The target is glutaredoxin from Micrococcaceae.

Target sequence: MTIQSALFPAEDNMITVNGTHACVQCAAATRFLDKRDVPYEFIDLDENQAKLAALRADGFQQIPIIETPSERFTGFNPNRLEKAVAEIRAATATQGAVVADPTRALR

Starting minibinder sequence: MSEEIKRQLFRMAQDHLNDVQREGMRSEAAKEKAWNIIGHLSLFVDDFTEKDKRFVISVAEQMLEIAKREGQKEIVSKLEKPLEKLRNN

The predicted pose of the binder on its target:
Amino acid sequence: MTIQSALFPAEDNMITVNGTHACVQCAAATRFLDKRDVPYEFIDLDENQAKLAALRADGFQQIPIIETPSERFTGFNPNRLEKAVAEIRAATATQGAVVADPTRALR
Amino acid sequence: MSEEIKRQLFRMAQDHLNDVQREGMRSEAAKEKAWNIIGHLSLFVDDFTEKDKRFVISVAEQMLEIAKREGQKEIVSKLEKPLEKLRNN
Repeated sequence: MTIQSALFPAEDNMITVNGTHACVQCAAATRFLDKRDVPYEFIDLDENQAKLAALRADGFQQIPIIETPSERFTGFNPNRLEKAVAEIRAATATQGAVVADPTRALR
Repeated sequence: MSEEIKRQLFRMAQDHLNDVQREGMRSEAAKEKAWNIIGHLSLFVDDFTEKDKRFVISVAEQMLEIAKREGQKEIVSKLEKPLEKLRNN
């Protein structure tokens, strides 16, 4: 891990919230992640017609569309969001802290 | 909180309460509606005006009463904390 890469998670370890600013479930999803200090990208579909078209082509018809390392789903779903948070936290811990003091029998 | 987001939240809260009043909280789908409302109320509690709090508290109290009548102890436990925060905030 370099210091520069510690500012952002790796792309395949990221949460993306695709939605709009006038959507209550989108606001709930982003606030859920904010309260847990988990990094995420918000894509405003009102300003990104190419992304909207791509998501519709993949069969998504409702917002928010949440993309996590393991899945994509729609709506504010606390259980799936907690799973995603755990995935990001595990990746962040590997990236930043765990190497400093390994306690395994190999050591 | 924008007026549009508040309007959506209150509509959704009323719709979920109506469904739970009709169906109870026994099915997993009905429990998910309760969890959804608990999650939203907890996330937005600091954004409510005093007028808004009266509506939100009314919805949460009616949900809590149904959960108590049905012996849904986990839902009761999870509703009580956000409701206490709303009443005291």

Every structure and outcome here is a computed prediction; none was measured.

The first step is L43F. The binder's L43, on helix 2, rests against target A28, R31, F32, K35 and F76, and also makes a backbone hydrogen bond to R31. Introducing L43F lowers the predicted affinity. The variant cannot be placed reliably on the target, so its contacts are unknown, but a rigid ring may be too bulky for the space leucine fills. The starting design remains the current lead.

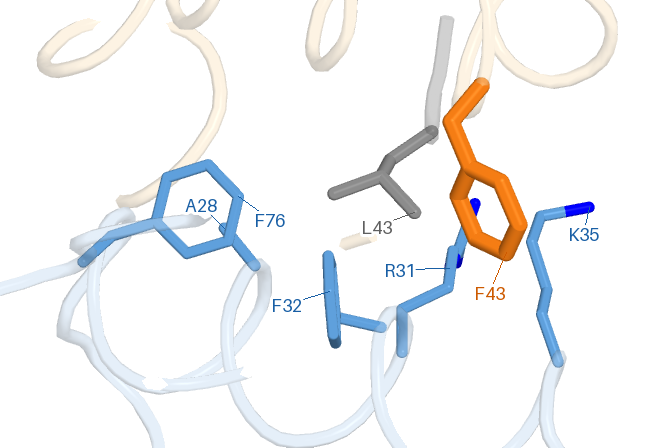
L43F overlaid on the earlier pose, with the old side chain gray, the new one orange, and target A28, R31, F32, K35 and F76 blue. Here and below, any dashes link polar atoms that lie close in one sampled model; the discussion ignores those that don't recur across predictions.

On binder helix 1, I5T replaces an isoleucine that lies against target A22 and V24. The takeaway is that modelled binding deteriorates. No dependable binding arrangement emerges; threonine, smaller and more polar, probably covers this nonpolar patch less well.

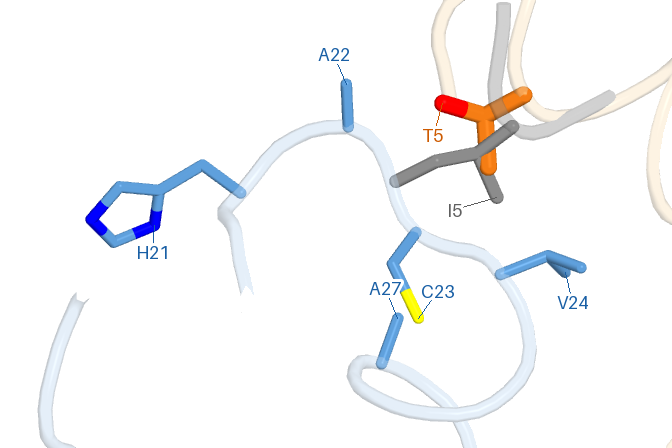
I5T beside target H21, A22, C23, V24 and A27.

The binder's M12, farther along that helix, only grazes target Q25. Placed in the current lead, M12H seems unfavorable to predicted binding. The docking becomes uncertain, which so faint an original contact does little to explain.

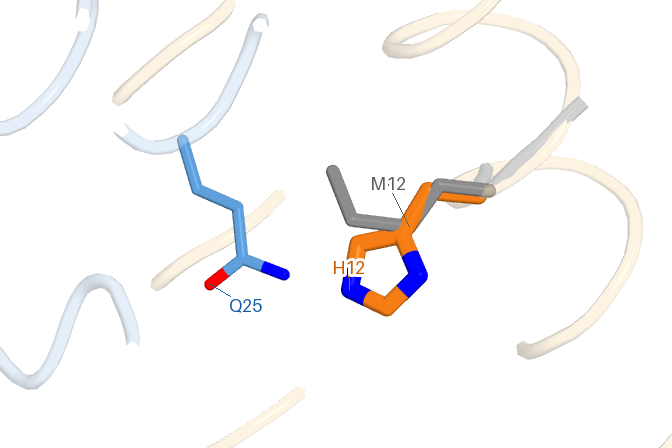
M12H overlaid on the earlier pose, near target Q25.

F44D exchanges a ring on binder helix 2 that leans on target A27, A28 and R31. Modelling this swap suggests poorer binding, with no well-defined complex. Aspartate might be expected to pair with the arginine, but losing the ring and putting a charge against the alanines probably costs more.

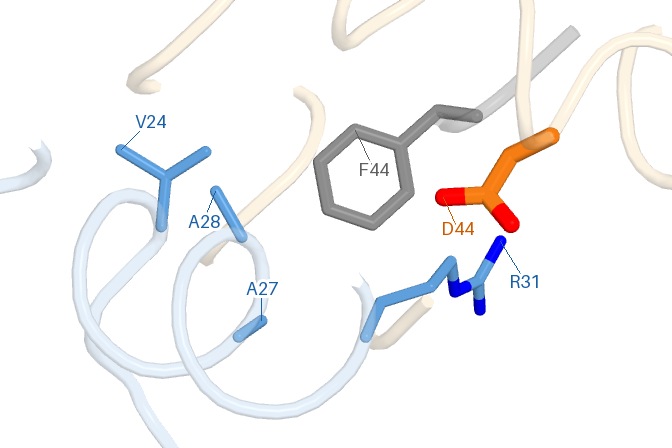
F44D overlaid on the earlier pose, with target V24, A27, A28 and R31.

L43Q returns to the binder leucine seated among target A28, R31, F32, K35 and F76. Relative to the current lead, it makes the computed interaction weaker. Its contacts cannot be assigned, though a polar amide is plausibly a poor partner for the target's phenylalanines.

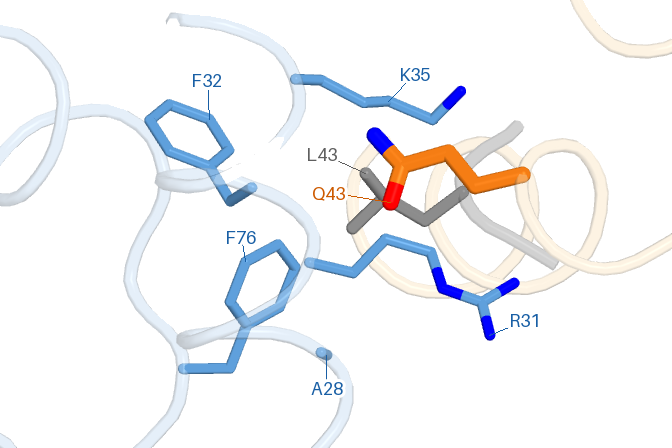
L43Q overlaid on the earlier pose, among target A28, R31, F32, K35 and F76.

P82L alters binder helix 4, where the proline has no persistent contact with the target. The predicted effect on affinity is strongly beneficial. Leucine makes no lasting contact either, so the interface offers no direct explanation. Proline lacks the backbone NH that helical hydrogen bonding requires, and replacing it may steady the binder's fold. P82L is carried forward in the current lead.

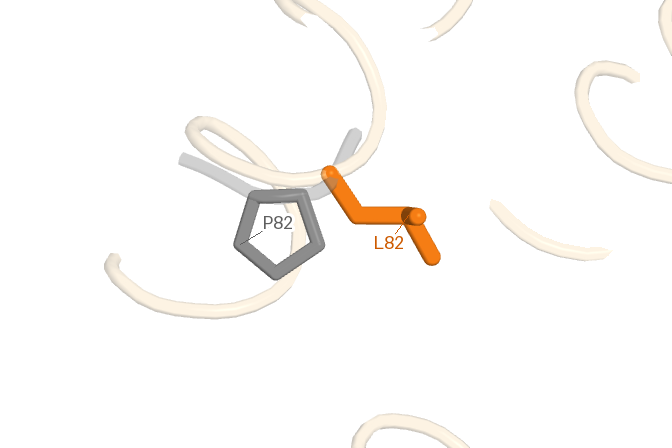
P82L, with no target residue near enough to be drawn.

The next step, E4Y, changes a glutamate on binder helix 1 that just brushes target A22. Introducing it sharply lowers the predicted affinity and leaves the binder's placement in doubt. The old contact hardly accounts for this; perhaps tyrosine crowds the edge of the site, or the helix misses a favorable negative charge near its N-terminus.

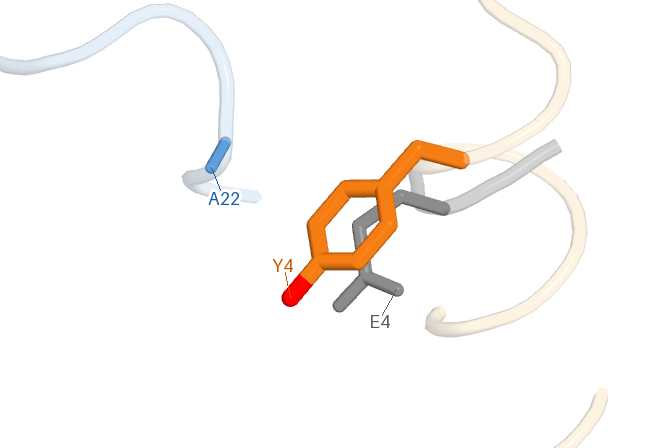
E4Y next to target A22.

I5Q revisits the binder's I5, which in the current lead touches target A22, C23, V24 and A27. The takeaway here is that modelled binding improves greatly. Glutamine stays against A22 and V24 and adds a hydrogen bond to the backbone of target H21. Elsewhere, binder M12 settles onto target Q25, and binder F44 onto target V24. Glutamine appears to have the reach, which threonine lacks, to cover the patch while offering a polar tip to the loop. I5Q joins P82L in the current lead.

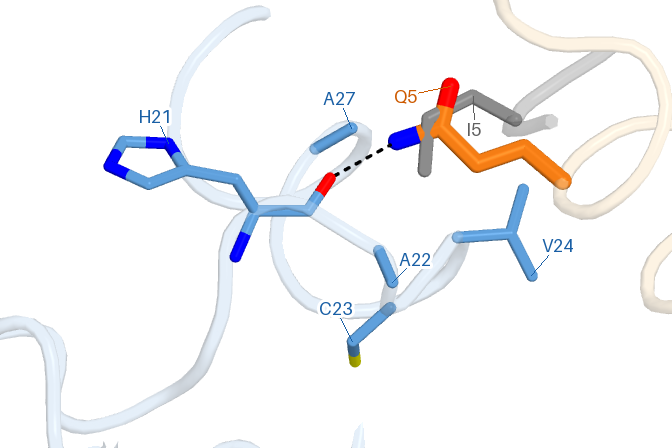
I5Q with target H21, A22, C23, V24 and A27.

F44E replaces the binder ring that now spans target V24, A27, A28 and R31. In the current lead, this swap appears highly unfavorable to predicted binding, and no trustworthy complex results. Glutamate is longer than aspartate but likely shares its mismatch with a largely nonpolar surface.

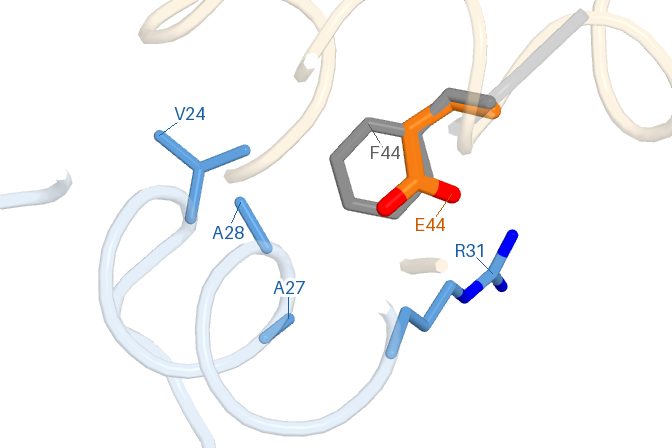
F44E overlaid on the earlier pose, facing target V24, A27, A28 and R31.

With L43Y, the binder gives up a leucine that contacts target A28, R31, F32 and F76 and has a backbone hydrogen bond to R31. The calculation suggests much poorer binding. The new geometry is unresolved, but as with phenylalanine, an aromatic ring may simply not fit.

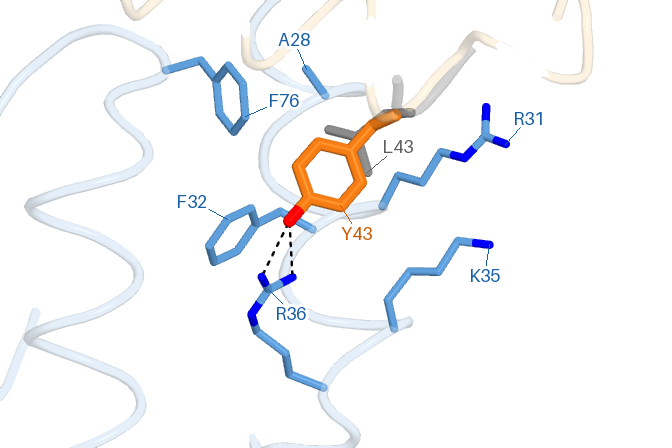
L43Y amid target A28, R31, F32, K35, R36 and F76.

W35Y trims a tryptophan on binder helix 2 that skims target P78 and N79. Relative to the current lead, it makes the predicted interaction weaker. Tyrosine skims the same residues; binder E32 gains a hydrogen bond to target N77, while binder F44 loses touch with target V24. The larger ring may help set how the helix lies across the site.

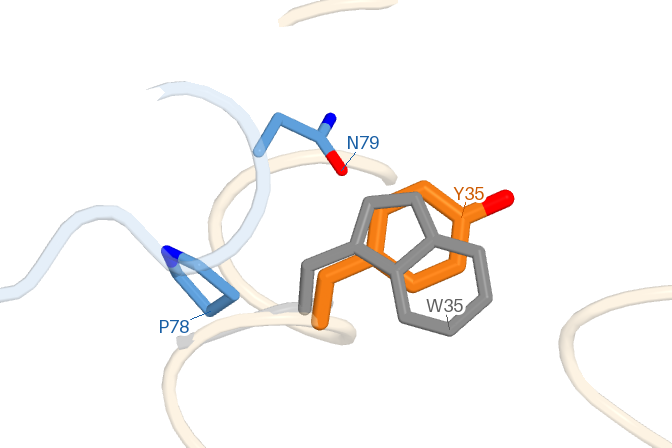
W35Y near target P78 and N79.

F44Y adds a hydroxyl to the binder ring lying over target V24, A27, A28 and R31. The expected effect on affinity is severely detrimental, and the variant finds no convincing docked position. Being aromatic is apparently not enough: the hydroxyl may clash, or be buried without a partner.

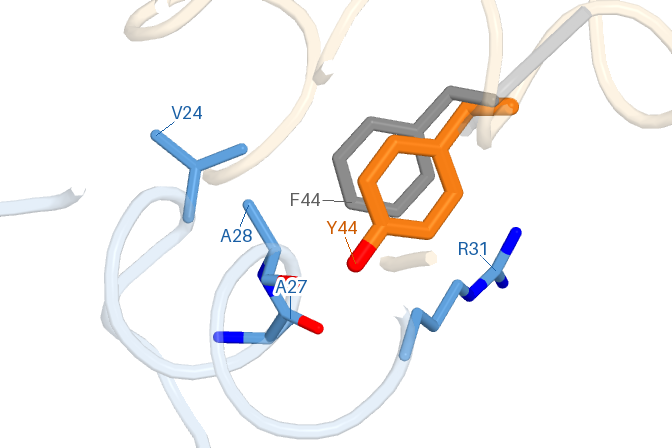
F44Y overlaid on the earlier pose, against target V24, A27, A28 and R31.

W35S removes the binder's indole ring, which lightly touches target P78 and N79. Introducing serine greatly lowers the computed affinity, and position 35 no longer holds a stable contact. Binder N36 meets target P78 but loses its hydrogen bond to the backbone of target F76, while target V24 gains contact with binder H40 and loses it with binder F44. Since serine fares worse than tyrosine, bulk here probably supports the neighboring interactions.

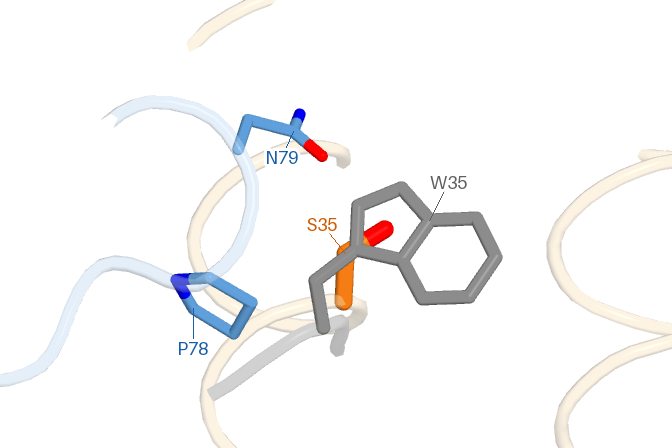
W35S beside target P78 and N79.

Q5L replaces the binder glutamine that bonds to the backbone of target H21 and rests on A22 and V24. Modelling suggests far poorer binding. Leucine lies against target A22, C23 and V24, but the hydrogen bond is gone, as is the contact between binder F44 and target V24. Together with isoleucine, this implies that nonpolar contact alone cannot match glutamine's link to the loop.

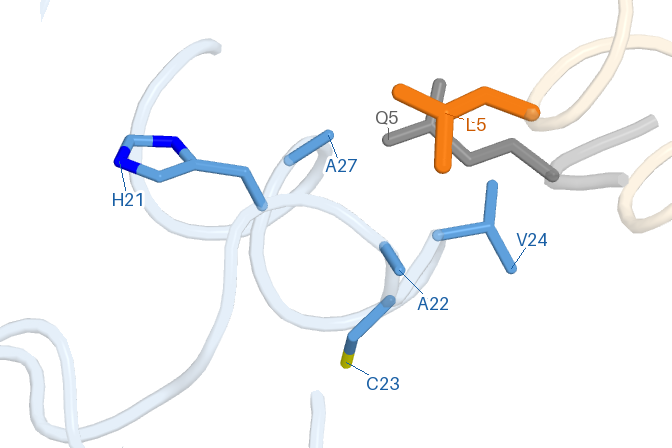
Q5L alongside target H21, A22, C23, V24 and A27.

H40M changes a histidine on binder helix 2 that sits against target Q25, A28 and F76. Compared with the current lead, it makes the predicted interaction stronger. Methionine keeps the same neighbors. Binder E32 and W35 gain hydrogen bonds to target N77 and N79, respectively, and binder N36 meets target P78, although binder F44 parts from target V24. A flexible, nonpolar chain may conform better than an imidazole ring, letting the helix settle toward these partners. H40M is kept in the current lead.

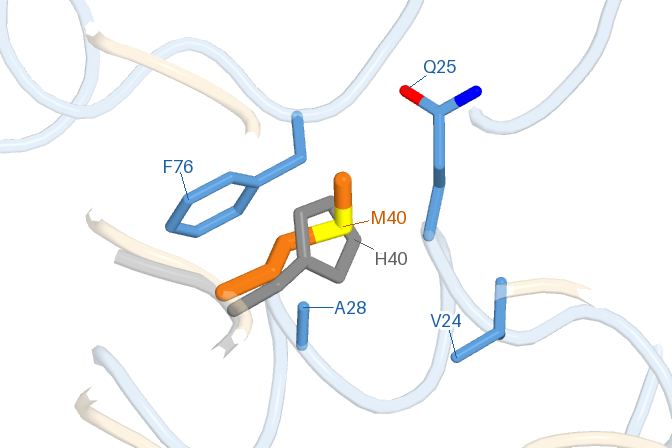
H40M with target V24, Q25, A28 and F76.

K73T substitutes a lysine on binder helix 4 that has no sustained contact with the target. Essentially no effect on affinity is expected. Threonine likewise stays out of the interface, which probably explains the indifference, and the swap is not retained.

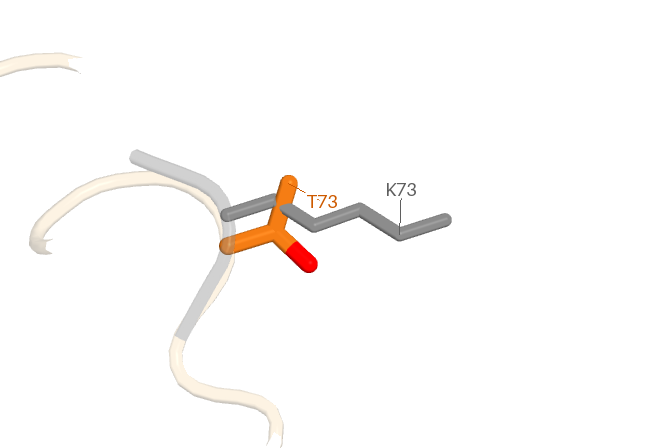
K73T, with no target residue within drawing distance.

The best design of the series combines I5Q, H40M and P82L. It has a confidently modelled interface and is predicted to bind far better than the starting design.

Final sequence: MSEEQKRQLFRMAQDHLNDVQREGMRSEAAKEKAWNIIGMLSLFVDDFTEKDKRFVISVAEQMLEIAKREGQKEIVSKLEKLLEKLRNN

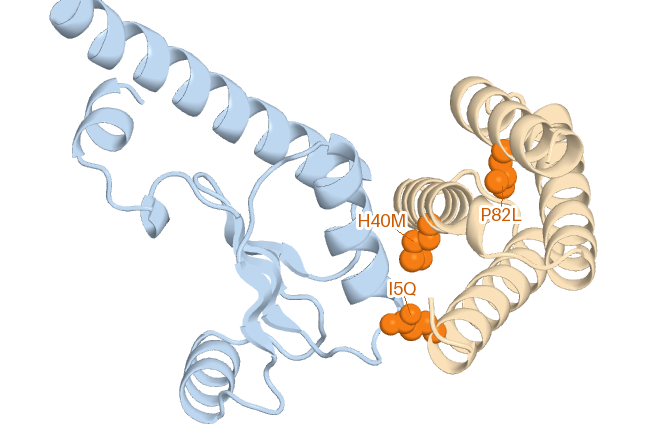
The whole final complex, with the target pale blue, the binder pale orange and the side chains changed by I5Q, H40M and P82L as orange spheres.

For this target, the predictions favor a closely fitted nonpolar center bordered by hydrogen bonds. Binder helix 2 supplies the center: M40, L43 and F44 surround target A28, with M40 and L43 also reaching target F76. Methionine is preferred to histidine at 40, leucine to glutamine or either aromatic tried at 43, and phenylalanine to tyrosine or an acid at 44.

At one border, binder position 5 is best served by glutamine, which reaches the backbone of target H21. Nearby, binder Q8 bonds to the backbone of target A22 and V24, and binder M12 rests on target Q25. At the other border, binder E32, W35 and N36 engage the target from F76 to N79, while binder D47 forms a salt bridge with target R31 beside the center. Binder Q8, E32, N36 and D47 are never varied, so their importance is inferred from contacts alone.

The predictions argue against polar groups or oversized rings in the center, and against assuming that light contacts are dispensable: the binder's E4, M12 and W35 each outperform the replacements tried. Away from the interface, they favor leucine over proline at binder position 82, probably because a sound helix helps hold the binding surface in shape.